Q: The target is a TumE family toxin-antitoxin protein from Thiothrix lacustris, and the binder is an antibody Fv, numbered sequentially along each chain.

Target: MAYNTMMKAKKLLDSKHAFDDGAIQQLVIWDLPKPVFGSQHHYKYSLYYGKNGERIVGYDNERGKGDHKHIHGQEYPYTFSGLDVLVRDFLDDVKRVKHER

Starting design: VH: EVQLVESGGGLVQPGRSLRLSCAASGFTFSKYDMHWARQVPGKGLEWVSGIKQDGSNTEYADSVKGRFAMSRDNAKNSLYLEMNSLRTEDTALYYCAKQSNWDFDEEEKQKPVWGQGTTVTVSS VL: DIQMTQSPSSLSASVGDRVTITCRASQSVGLSLSWYQQKPGKAPKLLINSPFFLASGVPPWFSGSGSGTDFTLTISSLQPEDFATYYCQQTVSEEWTFGQGTKVEIK

Predicted complex (target, then binder):
């Protein structure tokens, strides 16, 4: 059991929350058996916060682009420093944009 | 409403057998892995066993392996624990628990659910 | 087999205190860690799922953090109803493992 688990992709997080103002927050993280192309680690993630179909905050490393983030439509490189830091950074950015006027 | 109701507990002598049942309702039972856990009064939680949704695989804690047999009947929405060669150390409140299924559950049903437990006392 | 070690085993605190409980896994569990609250005579109640997310109905003075092997449950301002025993649990393997529990008592 444990041996086979180490050899297969595992979903670590699949969280979705709908806020009263219509915003959606969704976090999906996978632990893969091989490194993700463009990243120096084995996690594949897509962390999203958006409203009315528009992404306001995004963190992802999909489609070979490496670790990066999106804030108000602008894309920035992101330095991955662990799952705890990843989720914290994302949630901190969400809190920040929710308090903007 | 998700409910799990355990039954079959009681007082038995060491070396005897007992069969616990768990009646499930409020969810599609056949889509969820199920577990038994136990708790000695005043002590911590201990995992006992787990079974895959289709019944194809069971796992047991080392302390009960070879003595306990877990099974399920998906047509009856029921989970079972056959406890053989009981020891005084098996005295505990036994809980039935539903594991979440991320690929199937609606948001509100993604969390595990526990029953209220059934008491097993093994004493001379 | 994954061992979960909680610290402390018990503590005494006053209403309004900040309480921190830690859980350490013997090997990485990723984000597959939950926290439970249990009051005497009751079944365990899910408190925090996937170390960060409060279960429905859980007060906002609870929070969780961590990944991999080191996890923390924080009660930012302890309330009378929060005196209970708290357990961490890993679910990365098909064999669940619980921490030994942390009993939070009134001082």
């Amino acid at each position: 059991m444990a041996y086979n688990t180490m050899m297969k992709a595992k979903k670590l997080l699949d969280s979705k929350h709908a806020f009263d103002d219509g915003a959606i927050q969704q976090l999906v993280i996978w632990d893969l058996p091989k490194p993700v192309f463009g990243s120096q680690h084995h996690y594949k993630y897509s962390l999203y916060y958006g409203k009315n179909g528009e992404r306001i905050v995004g963190y992802d490393n999909e489609r070979g682009k490496g670790d990066h983030k999106h804030i108000h439509g602008q894309e920035y490189p992101y330095t991955f420093s662990g799952l705890d830091v990843l989720v914290r950074d994302f949630l901190d950015d969400v809190k920040r944009v929710k308090h903007e006027r | 409403e998700v409910q799990l109701v355990e039954s079959g507990g009681g007082l038995v002598q060491p070396g005897r057998s007992l069969r616990l049942s768990c009646a499930a309702s409020g969810f599609t039972f056949s889509k969820y892995d199920m577990h038994w856990a136990r708790q000695v009064p005043g002590k911590g939680l201990e995992w006992v066993s787990g079974i895959k949704q289709d019944g194809s695989n069971t796992e047991y804690a080392d302390s009960v392996k070879g003595r306990f047999a877990m099974s399920r009947d998906n047509a009856k929405n029921s989970l079972y624990l056959e406890m053989n060669s009981l020891r005084t150390e098996d005295t505990a409140l036994y809980y039935c628990a539903k594991q979440s299924n991320w690929d199937f559950d609606e948001e509100e049903k993604q969390k595990p659910v526990w029953g209220q437990g059934t008491t097993v006392t093994v004493s001379s | 087999d994954i061992q979960m070690t909680q610290s402390p085993s018990s503590l005494s605190a006053s209403v309004g205190d900040r309480v921190t409980i830690t859980c350490r896994a013997s090997q990485s569990v990723g984000l597959s860690l939950s926290w439970y609250q249990q009051k005497p005579g009751k079944a365990p109640k899910l408190l925090i799922n996937s170390p960060f997310f409060l279960a429905s109905g859980v007060p906002p003075w609870f929070s969780g953090s961590g990944s991999g092997t080191d996890f923390t449950l924080t009660i930012s301002s302890l309330q009378p109803e929060d005196f209970a025993t708290y357990y961490c649990q890993q679910t990365v393997s098909e064999e669940w493992t619980f921490g030994q529990g942390t009993k939070v008592e009134i001082k």

How does this design sit?

A: Every structure and binding effect here is computed, not measured. The antibody spans target strands and a neighbouring helix. Light L31 and F53 meet leucines on the strands, while light L31, F52, G66 and S67 reach the helix around target L83, D84 and V87. Heavy W102 rests against target D14, and heavy D103 forms a salt bridge with target K11.

Q: What does light L31I, in CDR-L1, do to binding?

A: It is predicted to impair binding. The leucine nestles among target L12, L13 and L83, whereas the isoleucine variant cannot be placed reliably. Both are hydrophobic, so branching closer to the backbone may fit less well in this setting.

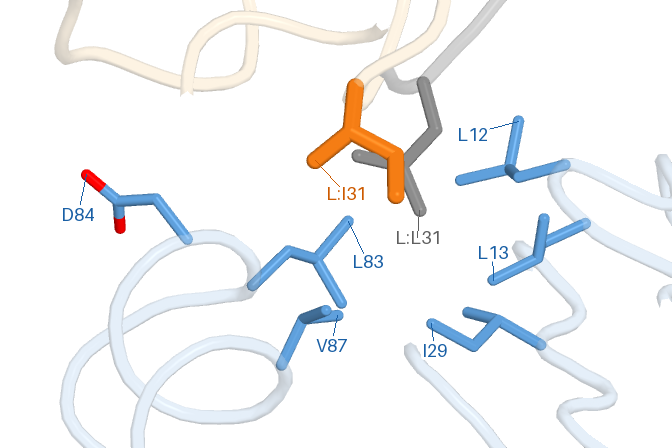
Light L31I near target L12, L13 and L83, with the old side chain gray, the new one orange and target residues blue. Dashes in these pictures mark polar contacts in a single prediction; the text follows the consensus of the predictions, so the two can differ.

Q: Is binding gained or reduced with light F52P, in CDR-L2?

A: Reduced, in the prediction. The phenylalanine lies against target D84 and V87 on the helix, and with proline the docking becomes uncertain. Proline offers less surface and constrains the backbone, and either could matter.

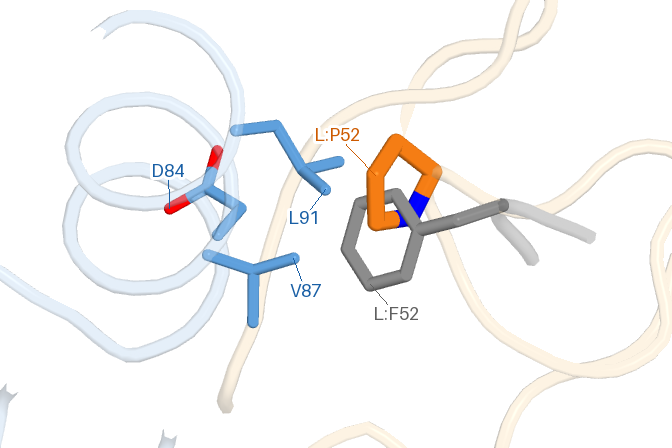
Light F52P beside target D84, V87 and L91.

Q: Does the light L31R variant outperform the running best?

A: No, it is predicted to underperform. No dependable arrangement replaces the leucine's contacts with target L12, L13 and L83. A charged side chain is probably costly among those leucines.

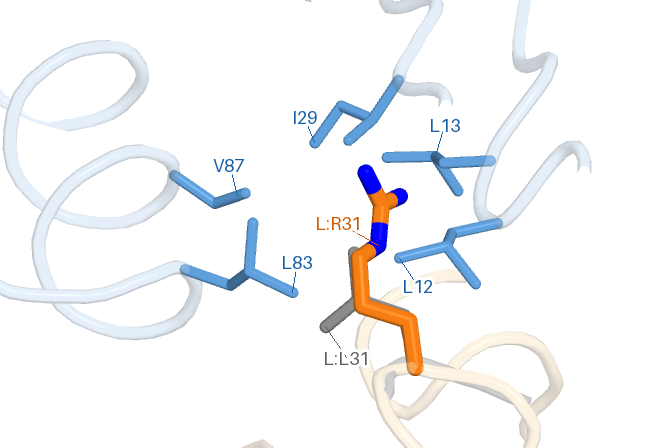
Light L31R, laid onto the earlier pose, near target L12, L13 and L83.

Q: Is light E94G, in CDR-L3, harmful or helpful?

A: Roughly neutral, as modelled. Neither residue keeps a steady contact with the target. The backbone hydrogen bond from light G66 to target D84 disappears without evident cost. The starting design remains the running best.

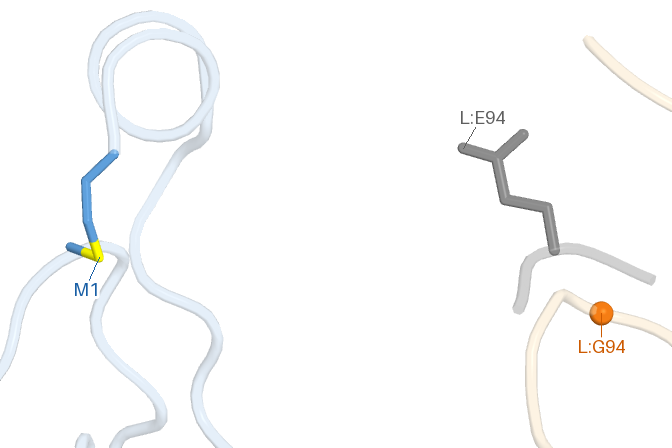
Light E94G with target M1.

Q: Are light S32G, S50A and F52R favourable together?

A: No, they are predicted to be unfavourable. Light S32 in CDR-L1 only grazes target L12, and light S50 in CDR-L2 grazes target L13, while light F52 covers the helix. The variant has no trustworthy placement. Losing the ring is a plausible cause, but the mutations cannot be separated.

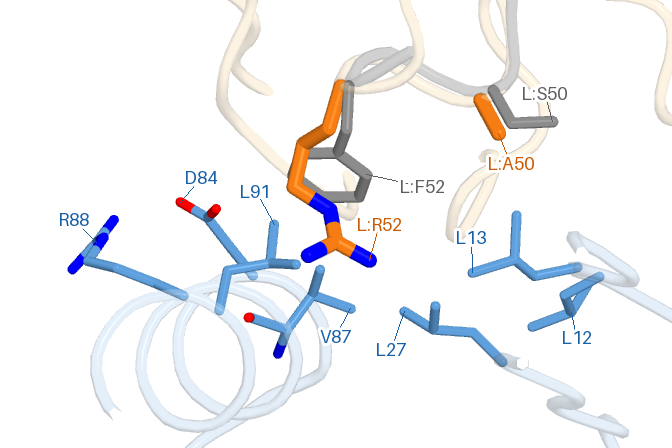
Light F52R and S50A, laid onto the earlier pose, near target L13, D84 and V87.

Q: Would I regret ordering light L31A, S50N and F52L together?

A: Probably, since predicted binding gets worse. The variant shrinks the side chains facing the target's leucine cluster and V87, and enlarges the one beside target L13. Its position is unresolved. Reduced hydrophobic contact could explain this, though no single mutation can be blamed.

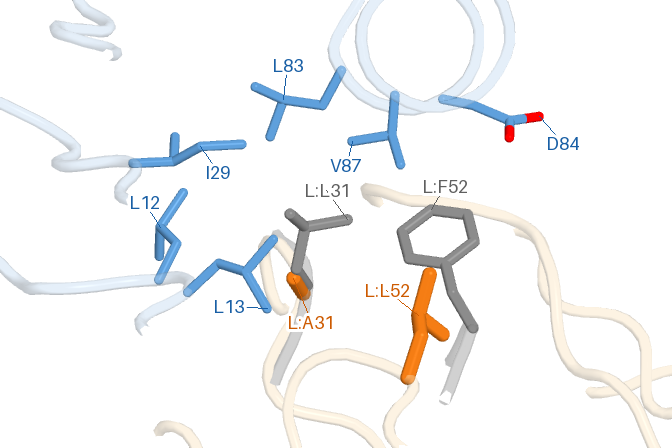
Light L31A and F52L, laid onto the earlier pose, near target L12, L13, L83 and V87.

Q: What does light G30K, in CDR-L1, do?

A: It enhances predicted binding. Glycine merely brushes target L12, but lysine forms a salt bridge with target D31 and lies against target L83. Its hydrocarbon stem and charged tip seem well suited to a hydrophobic patch bordered by an acid. This variant becomes the running best, in which light L31 meets target L13 and L83, and light F52 meets target V87 and L91.

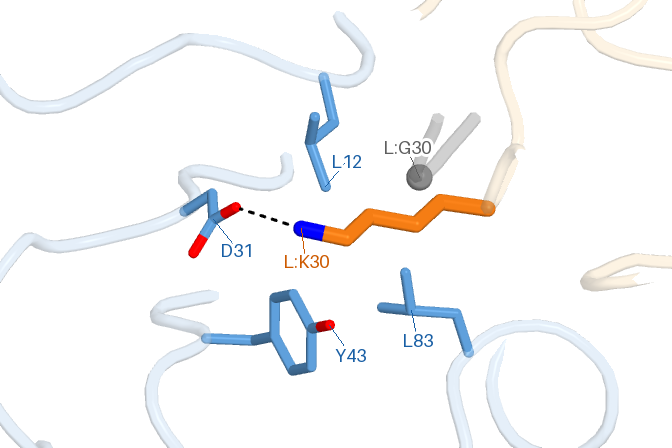
Light G30K among target L12, D31, Y43 and L83.

Q: With that lysine present, is binding gained or reduced by light L31I?

A: Neither; the prediction is about unchanged. Isoleucine keeps the contacts with target L13 and L83 and adds target L12, while light K30 also presses against target D31. The same mutation hurt the starting design, so the lysine may make the interface more tolerant. It is not carried forward here.

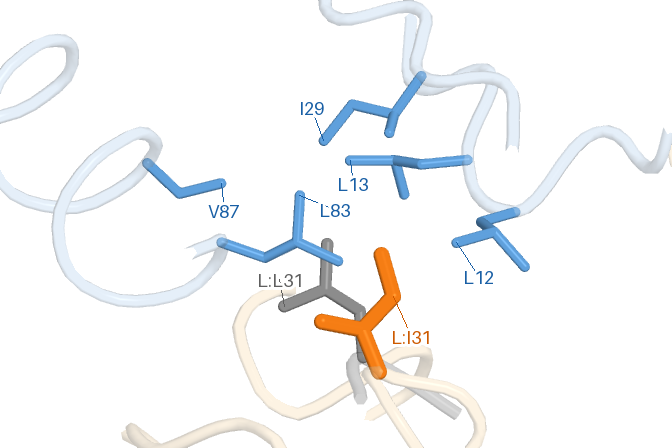
Light L31I near target L12, L13 and L83.

Q: Does light L31Q outperform the running best?

A: No, it is predicted to underperform by a wide margin. The leucine touches target L13 and L83, and the glutamine variant finds no convincing fit. As with arginine, a polar group appears ill suited to this greasy patch.

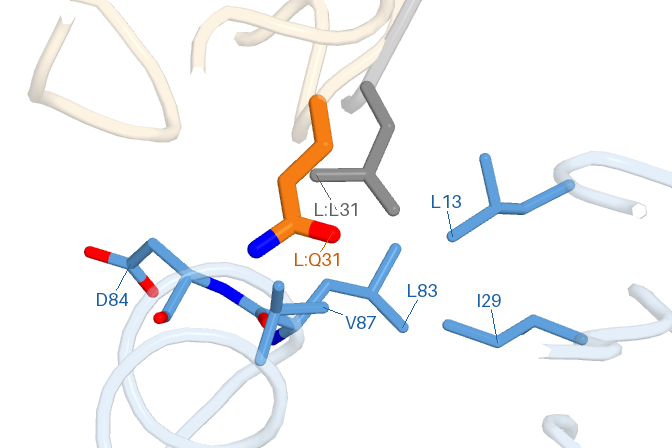
Light L31Q, laid onto the earlier pose, near target L13, I29 and L83.

Q: Is combining heavy D103K with light F52G and F53L harmful or helpful?

A: Very harmful, in the prediction. Heavy D103 in CDR-H3 pairs with target K11, and lysine reverses its charge. The variant also removes both CDR-L2 rings, from target V87 and L91 and from target L13, S15 and L27. No reliable complex emerges, and any of these losses could contribute.

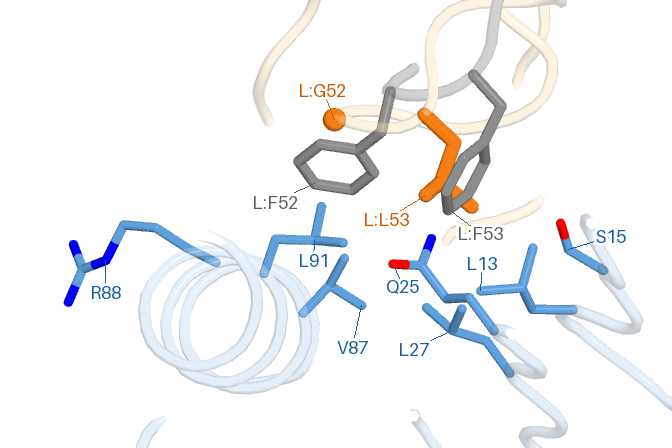
Light F53L and F52G near target L13, L27, V87 and L91.

Q: Is light S50G favourable?

A: No, it is predicted to be strongly unfavourable. Serine only skims target L13, yet with glycine the docking is uncertain. So faint a contact does not explain the drop; glycine may loosen the loop that carries light F52 and F53.

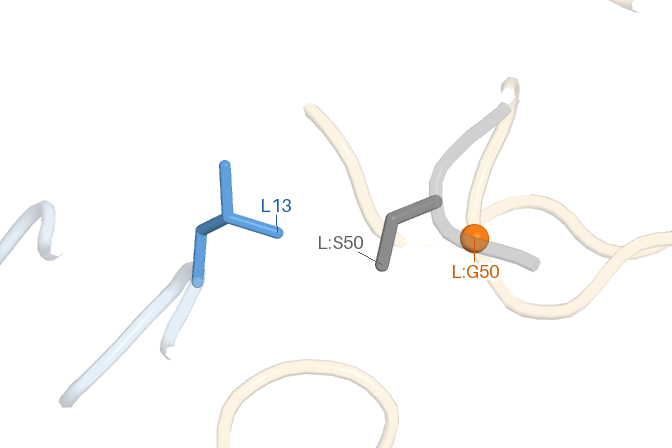
Light S50G, laid onto the earlier pose, beside target L13.

Q: Would I regret ordering light K30Y?

A: Probably; binding is expected to worsen. Lysine pairs with target D31 and touches target L83, while the tyrosine variant has no clear placement. Tyrosine supplies bulk but cannot form the salt bridge, which suggests that the charge matters.

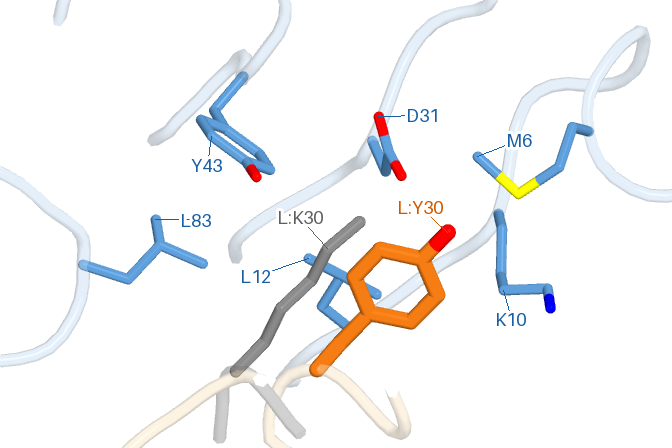
Light K30Y near target L12, D31, Y43 and L83.

Q: What does light F52V do?

A: It severely impairs predicted binding. The ring covers target V87 and L91, and with valine the antibody cannot be positioned with confidence. Valine is hydrophobic but short, so together with the proline result it suggests that this helix needs a side chain with reach and breadth.

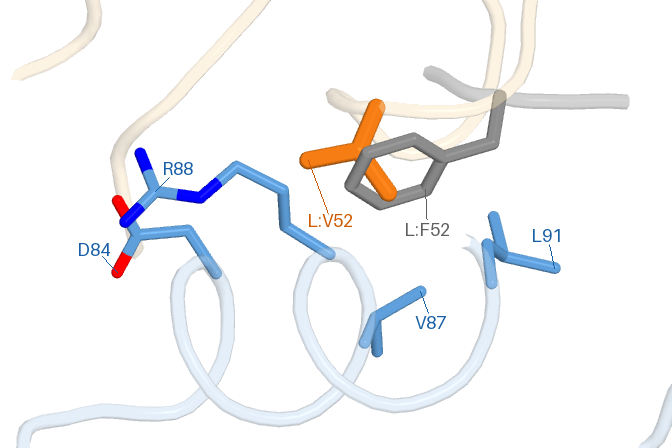
Light F52V facing target V87, R88 and L91.

Q: Is binding gained or reduced with light S50V?

A: Neither; modelled binding stays about the same. Valine grazes target L13 just as serine does. The hydroxyl seems dispensable, although the glycine result suggests that having a side chain matters. The running best keeps serine.

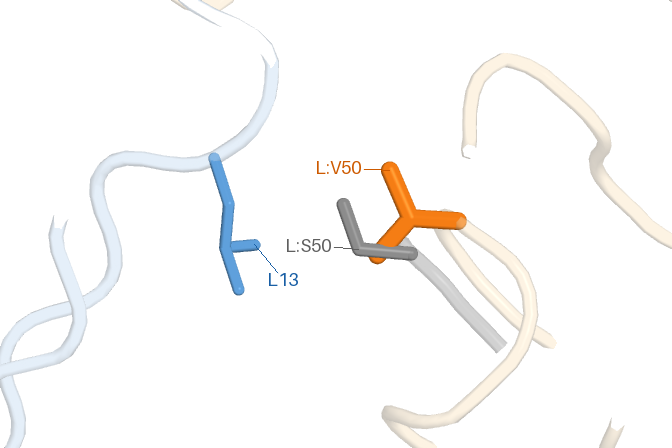
Light S50V beside target L13.

Q: Does light F53P outperform the running best?

A: No, it falls far behind in the prediction. Phenylalanine spreads across target L13, S15 and L27, and the proline variant lacks a credible binding position. Lost coverage of the strands, a distorted loop or both could be responsible.

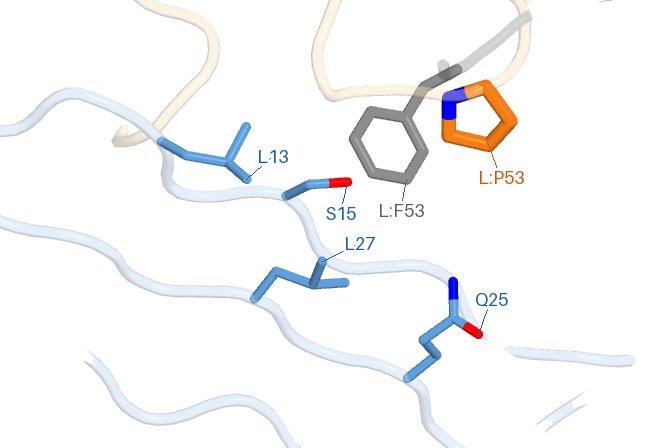
Light F53P, laid onto the earlier pose, near target L13, S15 and L27.

Q: Is heavy D103E with light L31I and F52L harmful or helpful?

A: Very harmful, as computed. Each mutation keeps the broad chemistry: an acid for target K11, and hydrophobes for target L13, L83, V87 and L91. Even so, the complex is left uncertain. Light L31I alone is neutral in this background, which points to the longer acid, the lost ring or the combination.

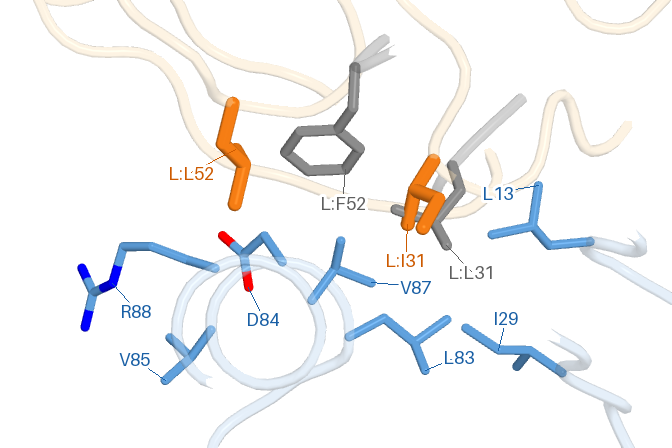
Light L31I and F52L near target L13, L83 and V87.

Q: Is heavy W102R, in CDR-H3, favourable?

A: Yes, it is predicted to be favourable. Tryptophan rests against target D14, whereas arginine only brushes target K11, so the contacts do not explain the gain. A flexible, positive side chain may suit the surroundings of target D14 better. This variant, with light G30K and heavy W102R, becomes the running best.

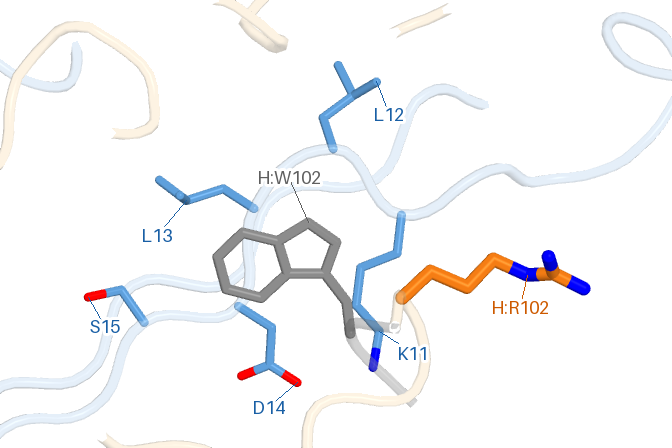
Heavy W102R near target K11, L13 and D14.

Q: Would I regret ordering light L31I, S32K and V92Y together?

A: No, predicted binding improves. Light I31 adds target L12 to the leucine's contacts with target L13 and L83. Light S32 and V92, the latter in CDR-L3, have no steady contacts before mutation. Now light K32 leans on target L12, and light Y92 lies against target K10 and L12, with a backbone hydrogen bond to K10.

Elsewhere, heavy D103 gains a hydrogen bond between its backbone and that of target D14, light K30 reaches target Y43, and light S67 hydrogen-bonds to target D84. Fuller coverage of target L12 may explain the gain, but no mutation can be credited alone. All three are carried forward.

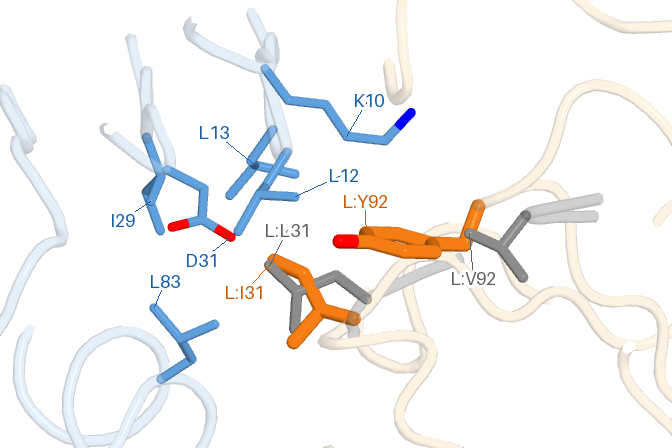
Light L31I and V92Y near target K10, L12, L13 and L83.

Q: Which design is best overall?

A: That one, carrying heavy W102R and light G30K, L31I, S32K and V92Y. It is predicted to bind far better than the start, with moderate confidence in the interface.

Final design: VH: EVQLVESGGGLVQPGRSLRLSCAASGFTFSKYDMHWARQVPGKGLEWVSGIKQDGSNTEYADSVKGRFAMSRDNAKNSLYLEMNSLRTEDTALYYCAKQSNRDFDEEEKQKPVWGQGTTVTVSS VL: DIQMTQSPSSLSASVGDRVTITCRASQSVKIKLSWYQQKPGKAPKLLINSPFFLASGVPPWFSGSGSGTDFTLTISSLQPEDFATYYCQQTYSEEWTFGQGTKVEIK

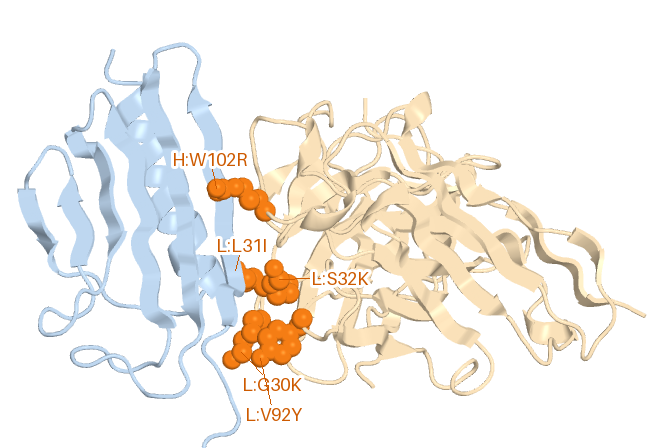
The whole final complex, with the target pale blue, the binder pale orange and side chains that differ from the start as orange spheres.

Q: What does this target want from a binder?

A: The predictions favour hydrophobic cover over target L12, L13 and L83, with polar partners around the rim. Light position 31 suits leucine or, with lysine at light 30, isoleucine. That lysine pairs with target D31 and, in the final design, hydrogen-bonds to target Y43. Phenylalanines at light 52 and 53 cover the target's helix at V87 and its strand at L13. Light K32 and Y92 extend the cover over target L12, though their separate contributions are unknown.

Along the target strand, the final design has heavy R102 in a salt bridge with D14, and heavy D103 and F104 making backbone hydrogen bonds with D14 and K16.

The predictions argue against arginine or glutamine at light 31, tyrosine at light 30, glycine at light 50, and proline or other small replacements for the CDR-L2 rings. Even a conservative mutation needs judging in context, since its predicted effect can depend on its neighbours.